# Side-chain swaps in a nanobody against acyl carrier protein

The target was acyl carrier protein from Enterobacterales: MDFNGILALLTDIGIPEEVLGDADGSWHLRSDLALSSAETVALQAQLQPLVGGPVSLWGGQDFTLDDLVALVNGTEKAGVS

The starting nanobody, numbered sequentially along the chain: QVQLVQSGGGLVQAGGSLRLSCAASVRAFRYLNLGWYRQAPGKQRELVADIDTDDRTNYADSGKGRFTISRDNAKNTVYLQMNRLKPEDTAVYYCHAQPFYSDGPEAWGQGTQVTVSS

This is the structural model for those sequences.
């Protein structure tokens, strides 16, 4: 899954395409996109089948969109975990 | 989480002017509904002014005609221009932000004291 695939997931949880059209991989979920707790939970649910297991976006780390691409692709590459 | 950092404020004589500033650390700034609130000692926090993503503004009666909210999306900053200040305007002023597309957590600035002496 590439960057545009991650944007599609964000659109599915309710982030407008106009907001995402300005984004790049360096944007943070909380400090740049201002994701709420509910949006974070929805995004976790969307990522879980792609990652093949539990996904946690909570905690001290504010993930970037590139981090999400790597998370999904790292699981698919089998050697990352 | 959106971080809001306020500046401006201070002590001013009645009839004077102040401009409050609030800078956001979010790149989606232009998609935030923004506002200014104030809280005087012993009172509830009350809306002063707000501005939406289409630059539509709304003002509480207490500051209407004297206060102007504006936003500068290039600087990620919202302003409150306060003219003809009265002692009754003395309060801690807070900026507020919320994405137009989300019911998520509101962001609040740290507060800026405004004191208007007679």
């Amino acid at each position: 899954m590439d960057f545009n695939g991650i944007l599609a997931l964000l659109t599915d949880i309710g982030i407008p395409e106009e907001v995402l059209g300005d984004a790049d991989g360096s944007w943070h979920l909380r400090s740049d996109l201002a994701l709420s707790s509910a949006e974070t939970v929805a995004l976790q649910a969307q990522l879980q089948p792609l990652v093949g297991g539990p996904v946690s976006l909570w905690g001290g780390q504010d993930f970037t969109l590139d981090d999400l691409v790597a998370l999904v692709n790292g699981t698919e590459k089998a050697g990352v975990s | 989480q959106v971080q809001l950092v306020q500046s401006g404020g201070g002590l001013v004589q009645a009839g004077g002017s102040l401009r409050l500033s609030c800078a956001a650390s979010v790149r989606a700034f232009r998609y935030l509904n923004l506002g200014w609130y104030r809280q005087a000692p012993g009172k509830q926090r009350e809306l002063v002014a707000d501005i939406d993503t289409d630059d539509r503004t709304n003002y509480a009666d207490s500051g209407k005609g004297r206060f102007t909210i504006s936003r500068d999306n290039a600087k990620n900053t919202v302003y409150l221009q306060m003219n003809r200040l009265k002692p009754e305007d003395t309060a801690v002023y807070y900026c507020h932000a919320q994405p137009f597309y989300s019911d998520g957590p509101e962001a609040w600035g740290q507060g800026t004291q405004v004191t208007v002496s007679s």

All structures and binding outcomes here were predicted by computer, not measured.

## Candidate 1: Y31F and G104D

Relative to the starting design, Y31F with G104D left the predicted association about the same. In the binder's CDR1, Y31 had rested against target E18 and V19 and hydrogen-bonded to D22 and the E18 backbone. Phenylalanine touched all three but, lacking the hydroxyl, made neither bond.

In CDR3, D104 leaned on target S36, which glycine had only grazed. Elsewhere, binder P99 lost contact with target A34, and binder S102 lost its bond to target E39. Neither swap was kept.

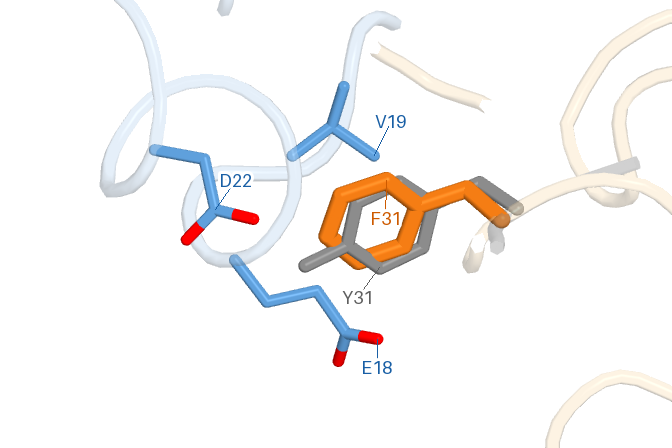
Y31F beside target E18, V19 and D22, with the old side chain gray, the new one orange and the target's residues blue. In every panel, a dashed line is a polar contact in that particular model; the text follows the consensus of the predictions, so the two can differ.

## Candidate 2: Y31F

Introduced alone, Y31F did not appreciably alter modelled binding. The ring again lay against target E18, V19 and D22 without hydrogen bonds, and binder P99 again left target A34. In this background, ring packing seemed to matter more than the hydroxyl. The starting design remained the parent sequence.

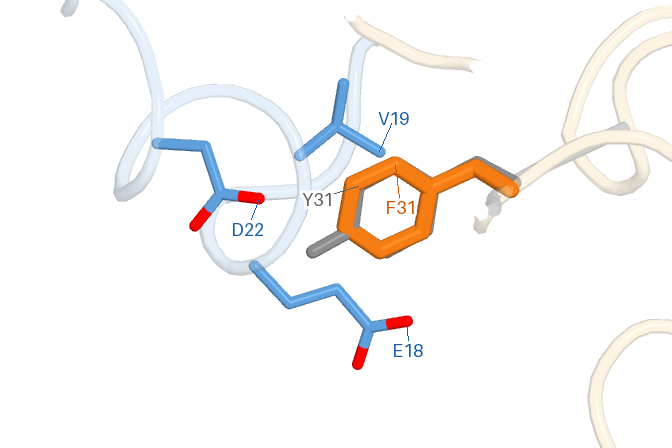
Y31F with target E18, V19 and D22.

## Candidate 3: V26A and R27K

Following V26A and R27K in CDR1, predicted binding was enhanced. Alanine only brushed target S31 and D32, where valine had packed. Lysine gave up arginine's hydrogen bonds to target S26 but kept its packing on W27 and D32, along with the backbone hydrogen bond and salt bridge to the acidic D32.

These thinner contacts did not explain the gain, and neither swap could be credited alone. Both entered the parent sequence.

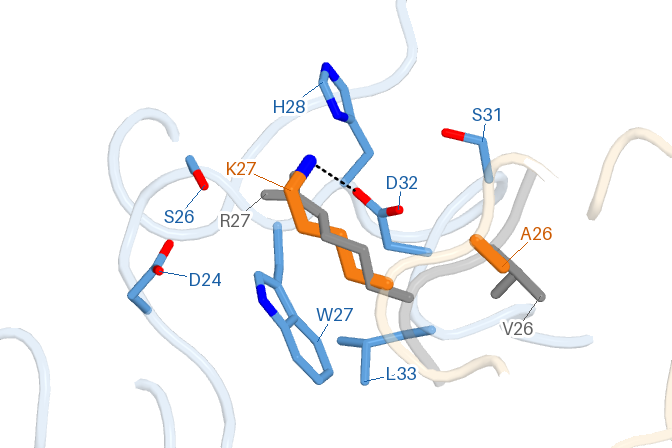
V26A and R27K near target S26, W27, S31 and D32.

## Candidate 4: K27R and Y31F

With K27R and Y31F in place, the nanobody was expected to bind worse than the parent sequence. Arginine recovered the bonds to target S26, while phenylalanine lost the bond to the target E18 backbone and all contact with D22. Since Y31F had been neutral earlier, either arginine was a liability or the hydroxyl mattered more in this background. Both swaps were dropped.

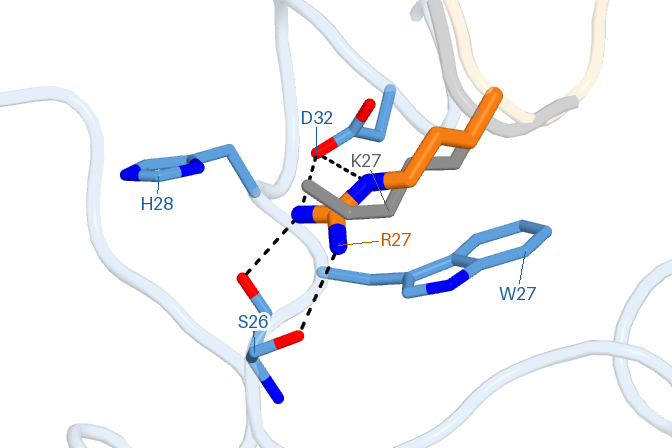
K27R with target S26, W27, H28 and D32.

## Candidate 5: F100Y and Y101W

The CDR3 pair F100Y and Y101W outperformed the parent sequence in the predictions. Y100 stayed against target P16, exchanged contact with V19 for E18, and hydrogen-bonded to that glutamate. W101 preserved the packing on target I15, P16 and V19, but bonded to E39 instead of the L33 backbone.

Both new side chains combine an aromatic surface with a hydrogen-bond donor, which plausibly suited a hydrophobic patch bordered by acids. They were carried forward together.

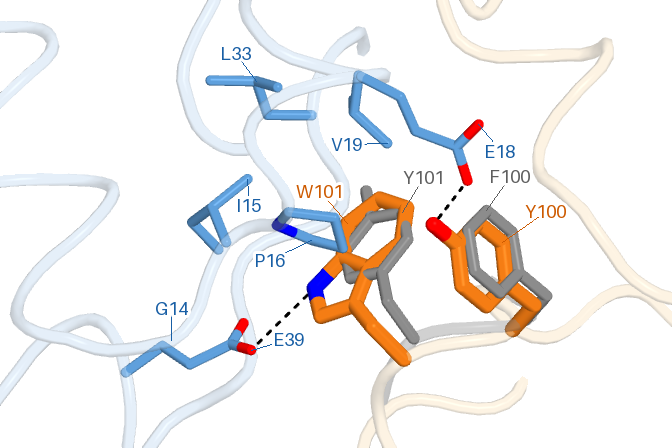
F100Y and Y101W among target I15, P16, E18, V19, L33 and E39.

## Candidate 6: A26R and A28Y

Relative to the parent sequence, A26R with A28Y greatly weakened the predicted association. Binder A26 had scarcely reached the target, whereas A28 had sat against target W27 with a backbone-to-backbone bond to D32. The variant could not be placed reliably, so its contacts were unknown. Crowding where two alanines had fitted was one possible cause, and the pair was discarded.

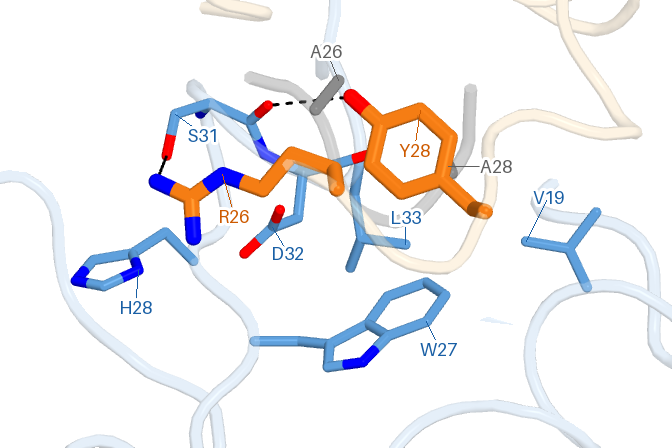
A26R and A28Y with target W27, S31 and D32.

## Candidate 7: Y31N

Swapped into the parent sequence, Y31N impaired modelled binding. Tyrosine had spanned target E18, V19 and D22, while the shorter asparagine touched only V19 and made neither hydrogen bond. Binder Y100 gained contact with target V19, and binder W101 lost target I15. Polarity apparently could not replace the ring's reach and surface, and Y31 stayed.

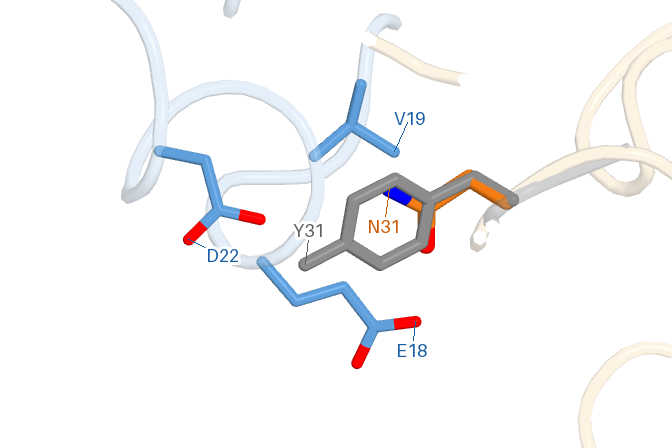
Y31N beside target E18, V19 and D22.

## Candidate 8: K27R and W101Y

Following K27R and W101Y, predicted binding was reduced. In this parent sequence, K27 hydrogen-bonded to target S26 and lacked the D32 salt bridge. Arginine restored that bridge and added a bond to the S26 backbone. Y101 kept the hydrophobic contacts but bonded to the target L33 backbone in place of E39, and binder Y100 stopped packing against target E18.

Arginine's extra bonds had again come without a better result, although its own effect was not isolated. Neither reversion was kept.

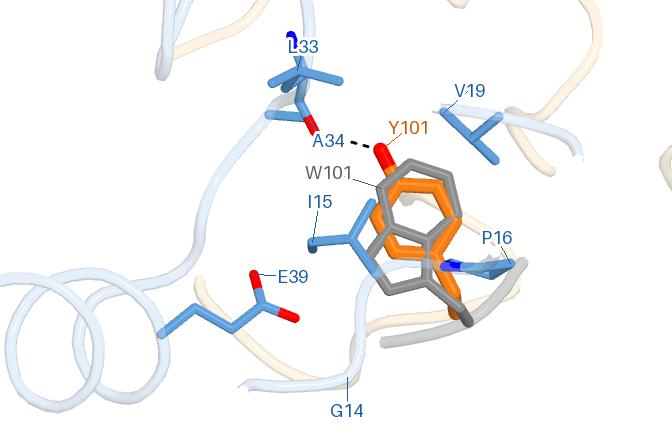
W101Y with target I15, P16, V19, L33 and E39.

## Candidate 9: Y31V and P99Y

With Y31V and P99Y in place, the nanobody was expected to bind far worse, and no dependable complex emerged. Valine removed the ring and hydroxyl that had engaged target E18, V19 and D22. Tyrosine replaced a proline that had rested on target A34 and may have shaped CDR3. Either change could have been costly, and both were rejected.

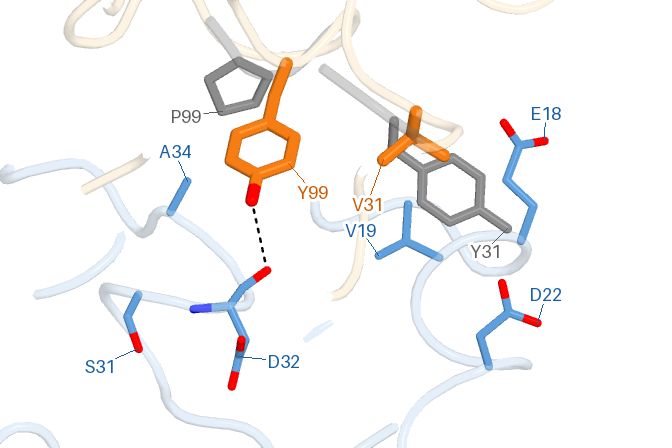
Y31V and P99Y with target E18, V19, D22 and A34.

## Candidate 10: Y100H

Y100H fell short of the parent sequence in computed binding. Histidine still hydrogen-bonded to target E18 but no longer packed against P16 or E18. A new contact between binder P105 and target A34 did not compensate. This suggested that position 100 needed the larger ring's packing even with a hydrogen bond present, and Y100 was retained.

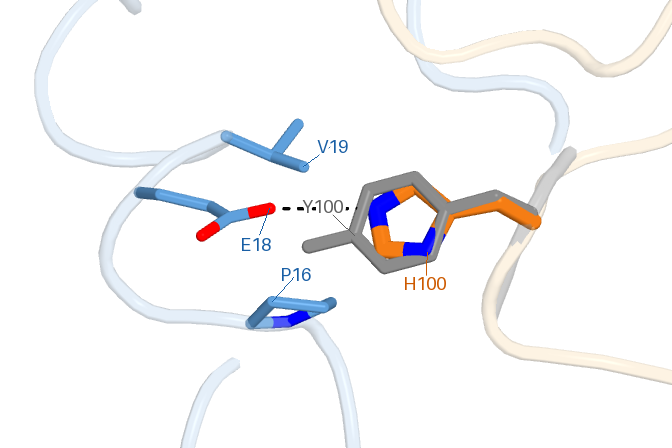
Y100H near target P16, E18 and V19.

## Candidate 11: A28L and Y100T

Compared with the parent sequence, A28L with Y100T sharply weakened the predicted association. With no trustworthy binding geometry, only the old contacts offered clues. Leucine may have crowded the close approach to target W27 and D32, while threonine lacked the ring that had covered target P16 and E18. The parent sequence stood.

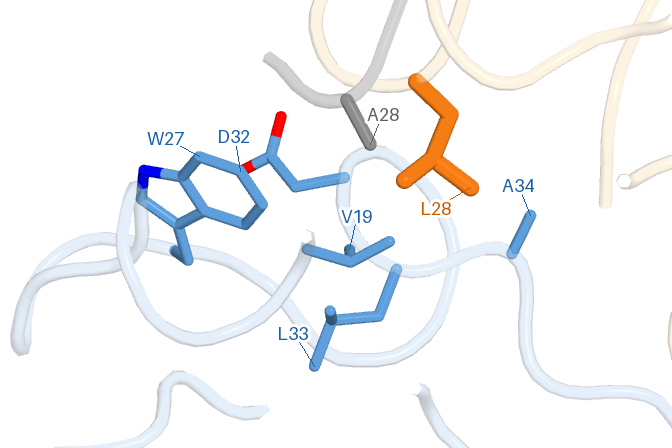
A28L with target V19, W27, D32, L33 and A34.

## Candidate 12: P105S

Placed in CDR3 of the parent sequence, P105S boosted modelled binding. Proline had lain against target L35 and S36. Serine contacted target A34 and S36 and hydrogen-bonded to the A34 backbone. Proline cannot donate a hydrogen bond, so a small, more flexible donor probably suited the accessible backbone of this target loop. S105 was carried forward.

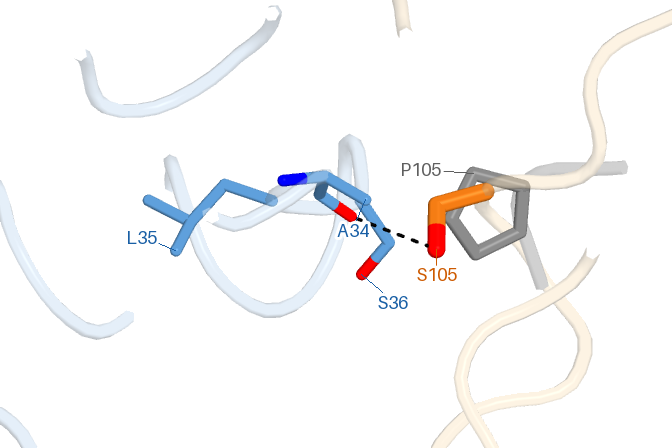
P105S beside target A34, L35 and S36.

## Candidate 13: S105T

Following S105T, predicted binding was reduced. Threonine kept serine's contacts, added packing on target L35 and bonded to the S36 backbone as well. The contacts therefore did not account for the loss, though the branched side chain may have strained the binder's loop. Serine stayed.

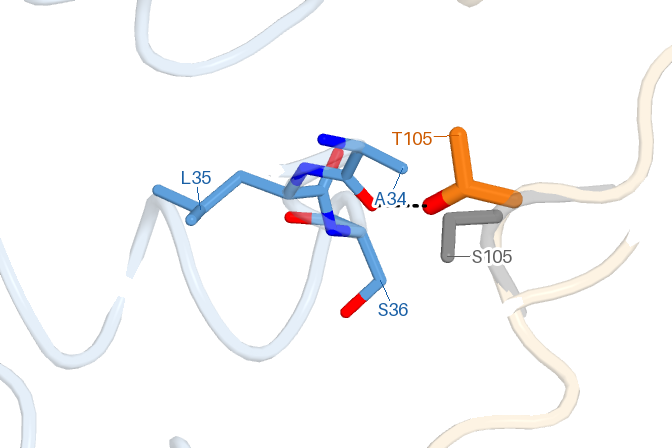
S105T beside target A34, L35 and S36.

## Candidate 14: A26L and Y100F

Carrying A26L and Y100F, the nanobody was expected to bind far worse. Leucine pressed against target D32, which alanine had only skimmed. F100 covered target P16, E18 and V19 but lost the hydrogen bond to E18, and binder S105 lost its packing on target S36.

Nonpolar bulk beside one acid and a missing donor beside another were both plausible costs, but they could not be separated. Neither swap was kept.

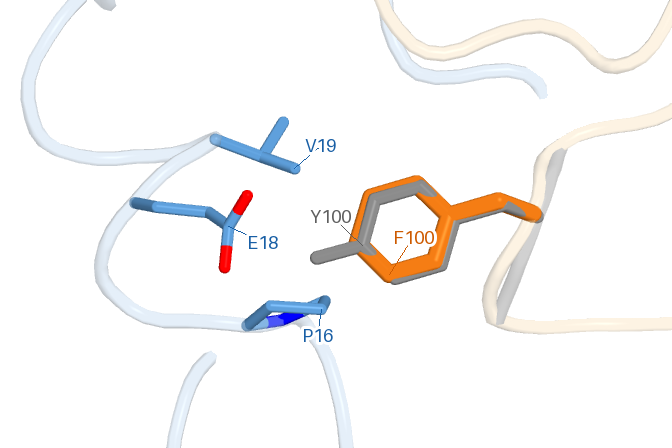
Y100F with target P16, E18 and V19.

## Candidate 15: K27V and Y31I

The pair K27V and Y31I fell far below the parent sequence in the predictions and gave no reliable placement. Binder K27 had engaged target S26, W27 and D32, and binder Y31 had bonded to target E18 and D22. Branched hydrocarbons probably lacked the reach and polarity for these partly acidic surfaces. Both were discarded.

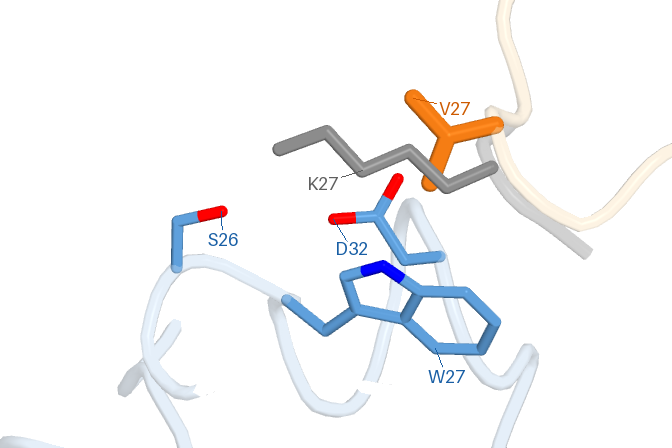
K27V with target S26, W27 and D32.

## Candidate 16: S102I and S105N

Relative to the parent sequence, S102I with S105N weakened the predicted association. Binder S102 had only grazed target S36 and E39, whereas isoleucine packed against E39. N105 kept serine's contacts and added a bond to the target L35 backbone. A hydrophobic group beside a carboxylate, or extra size at position 105, may have outweighed that bond. The pair was not adopted.

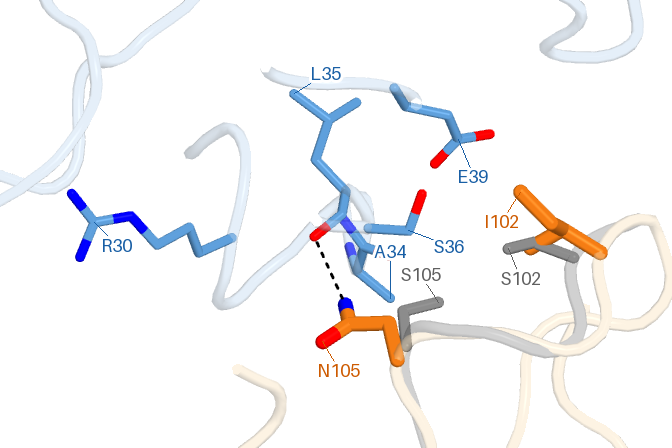
S102I and S105N near target A34, L35, S36 and E39.

## The final design: V26A, R27K, F100Y, Y101W and P105S

The best design was candidate 12, which combined these five swaps. It was predicted to bind far better than the start, with a confidently modelled interface.

Its sequence was: QVQLVQSGGGLVQAGGSLRLSCAASAKAFRYLNLGWYRQAPGKQRELVADIDTDDRTNYADSGKGRFTISRDNAKNTVYLQMNRLKPEDTAVYYCHAQPYWSDGSEAWGQGTQVTVSS

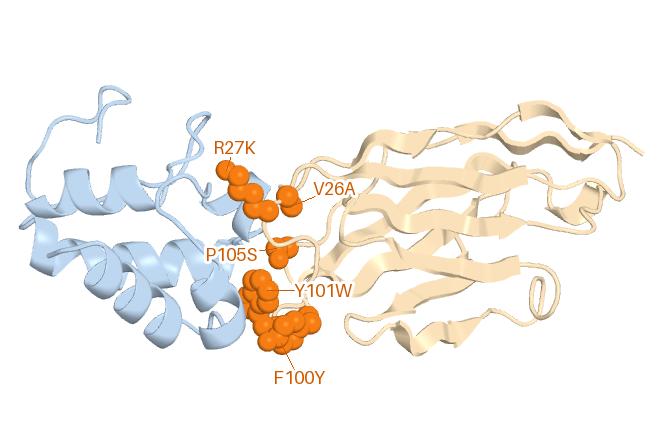
The final complex, with the target pale blue, the binder pale orange and the side chains that differ from the start as orange spheres.

## What this target wanted from a binder

In CDR3, the predictions favored aromatic hydrogen-bond donors: Y100 against target P16 and E18, and W101 across target I15, P16 and V19 with a bond to E39. At binder position 105, serine suited the backbone of target A34 better than proline or threonine did. Binder P99 and framework V2 also rested on A34, though neither was tested alone.

In CDR1, they favored an aromatic ring at position 31, reaching toward target E18, V19 and D22. Tyrosine was retained, although phenylalanine matched it in the starting background. Facing target W27 and D32, the preferred arrangement was binder K27 between alanines at 26 and 28, a conclusion drawn only from paired swaps.

The predictions disfavored designs with bulky residues at binder positions 26 or 28, a nonaromatic residue at 31, or a smaller side chain at 100. Extra contacts alone were a poor guide, since several candidates gained hydrogen bonds and were still predicted to bind worse.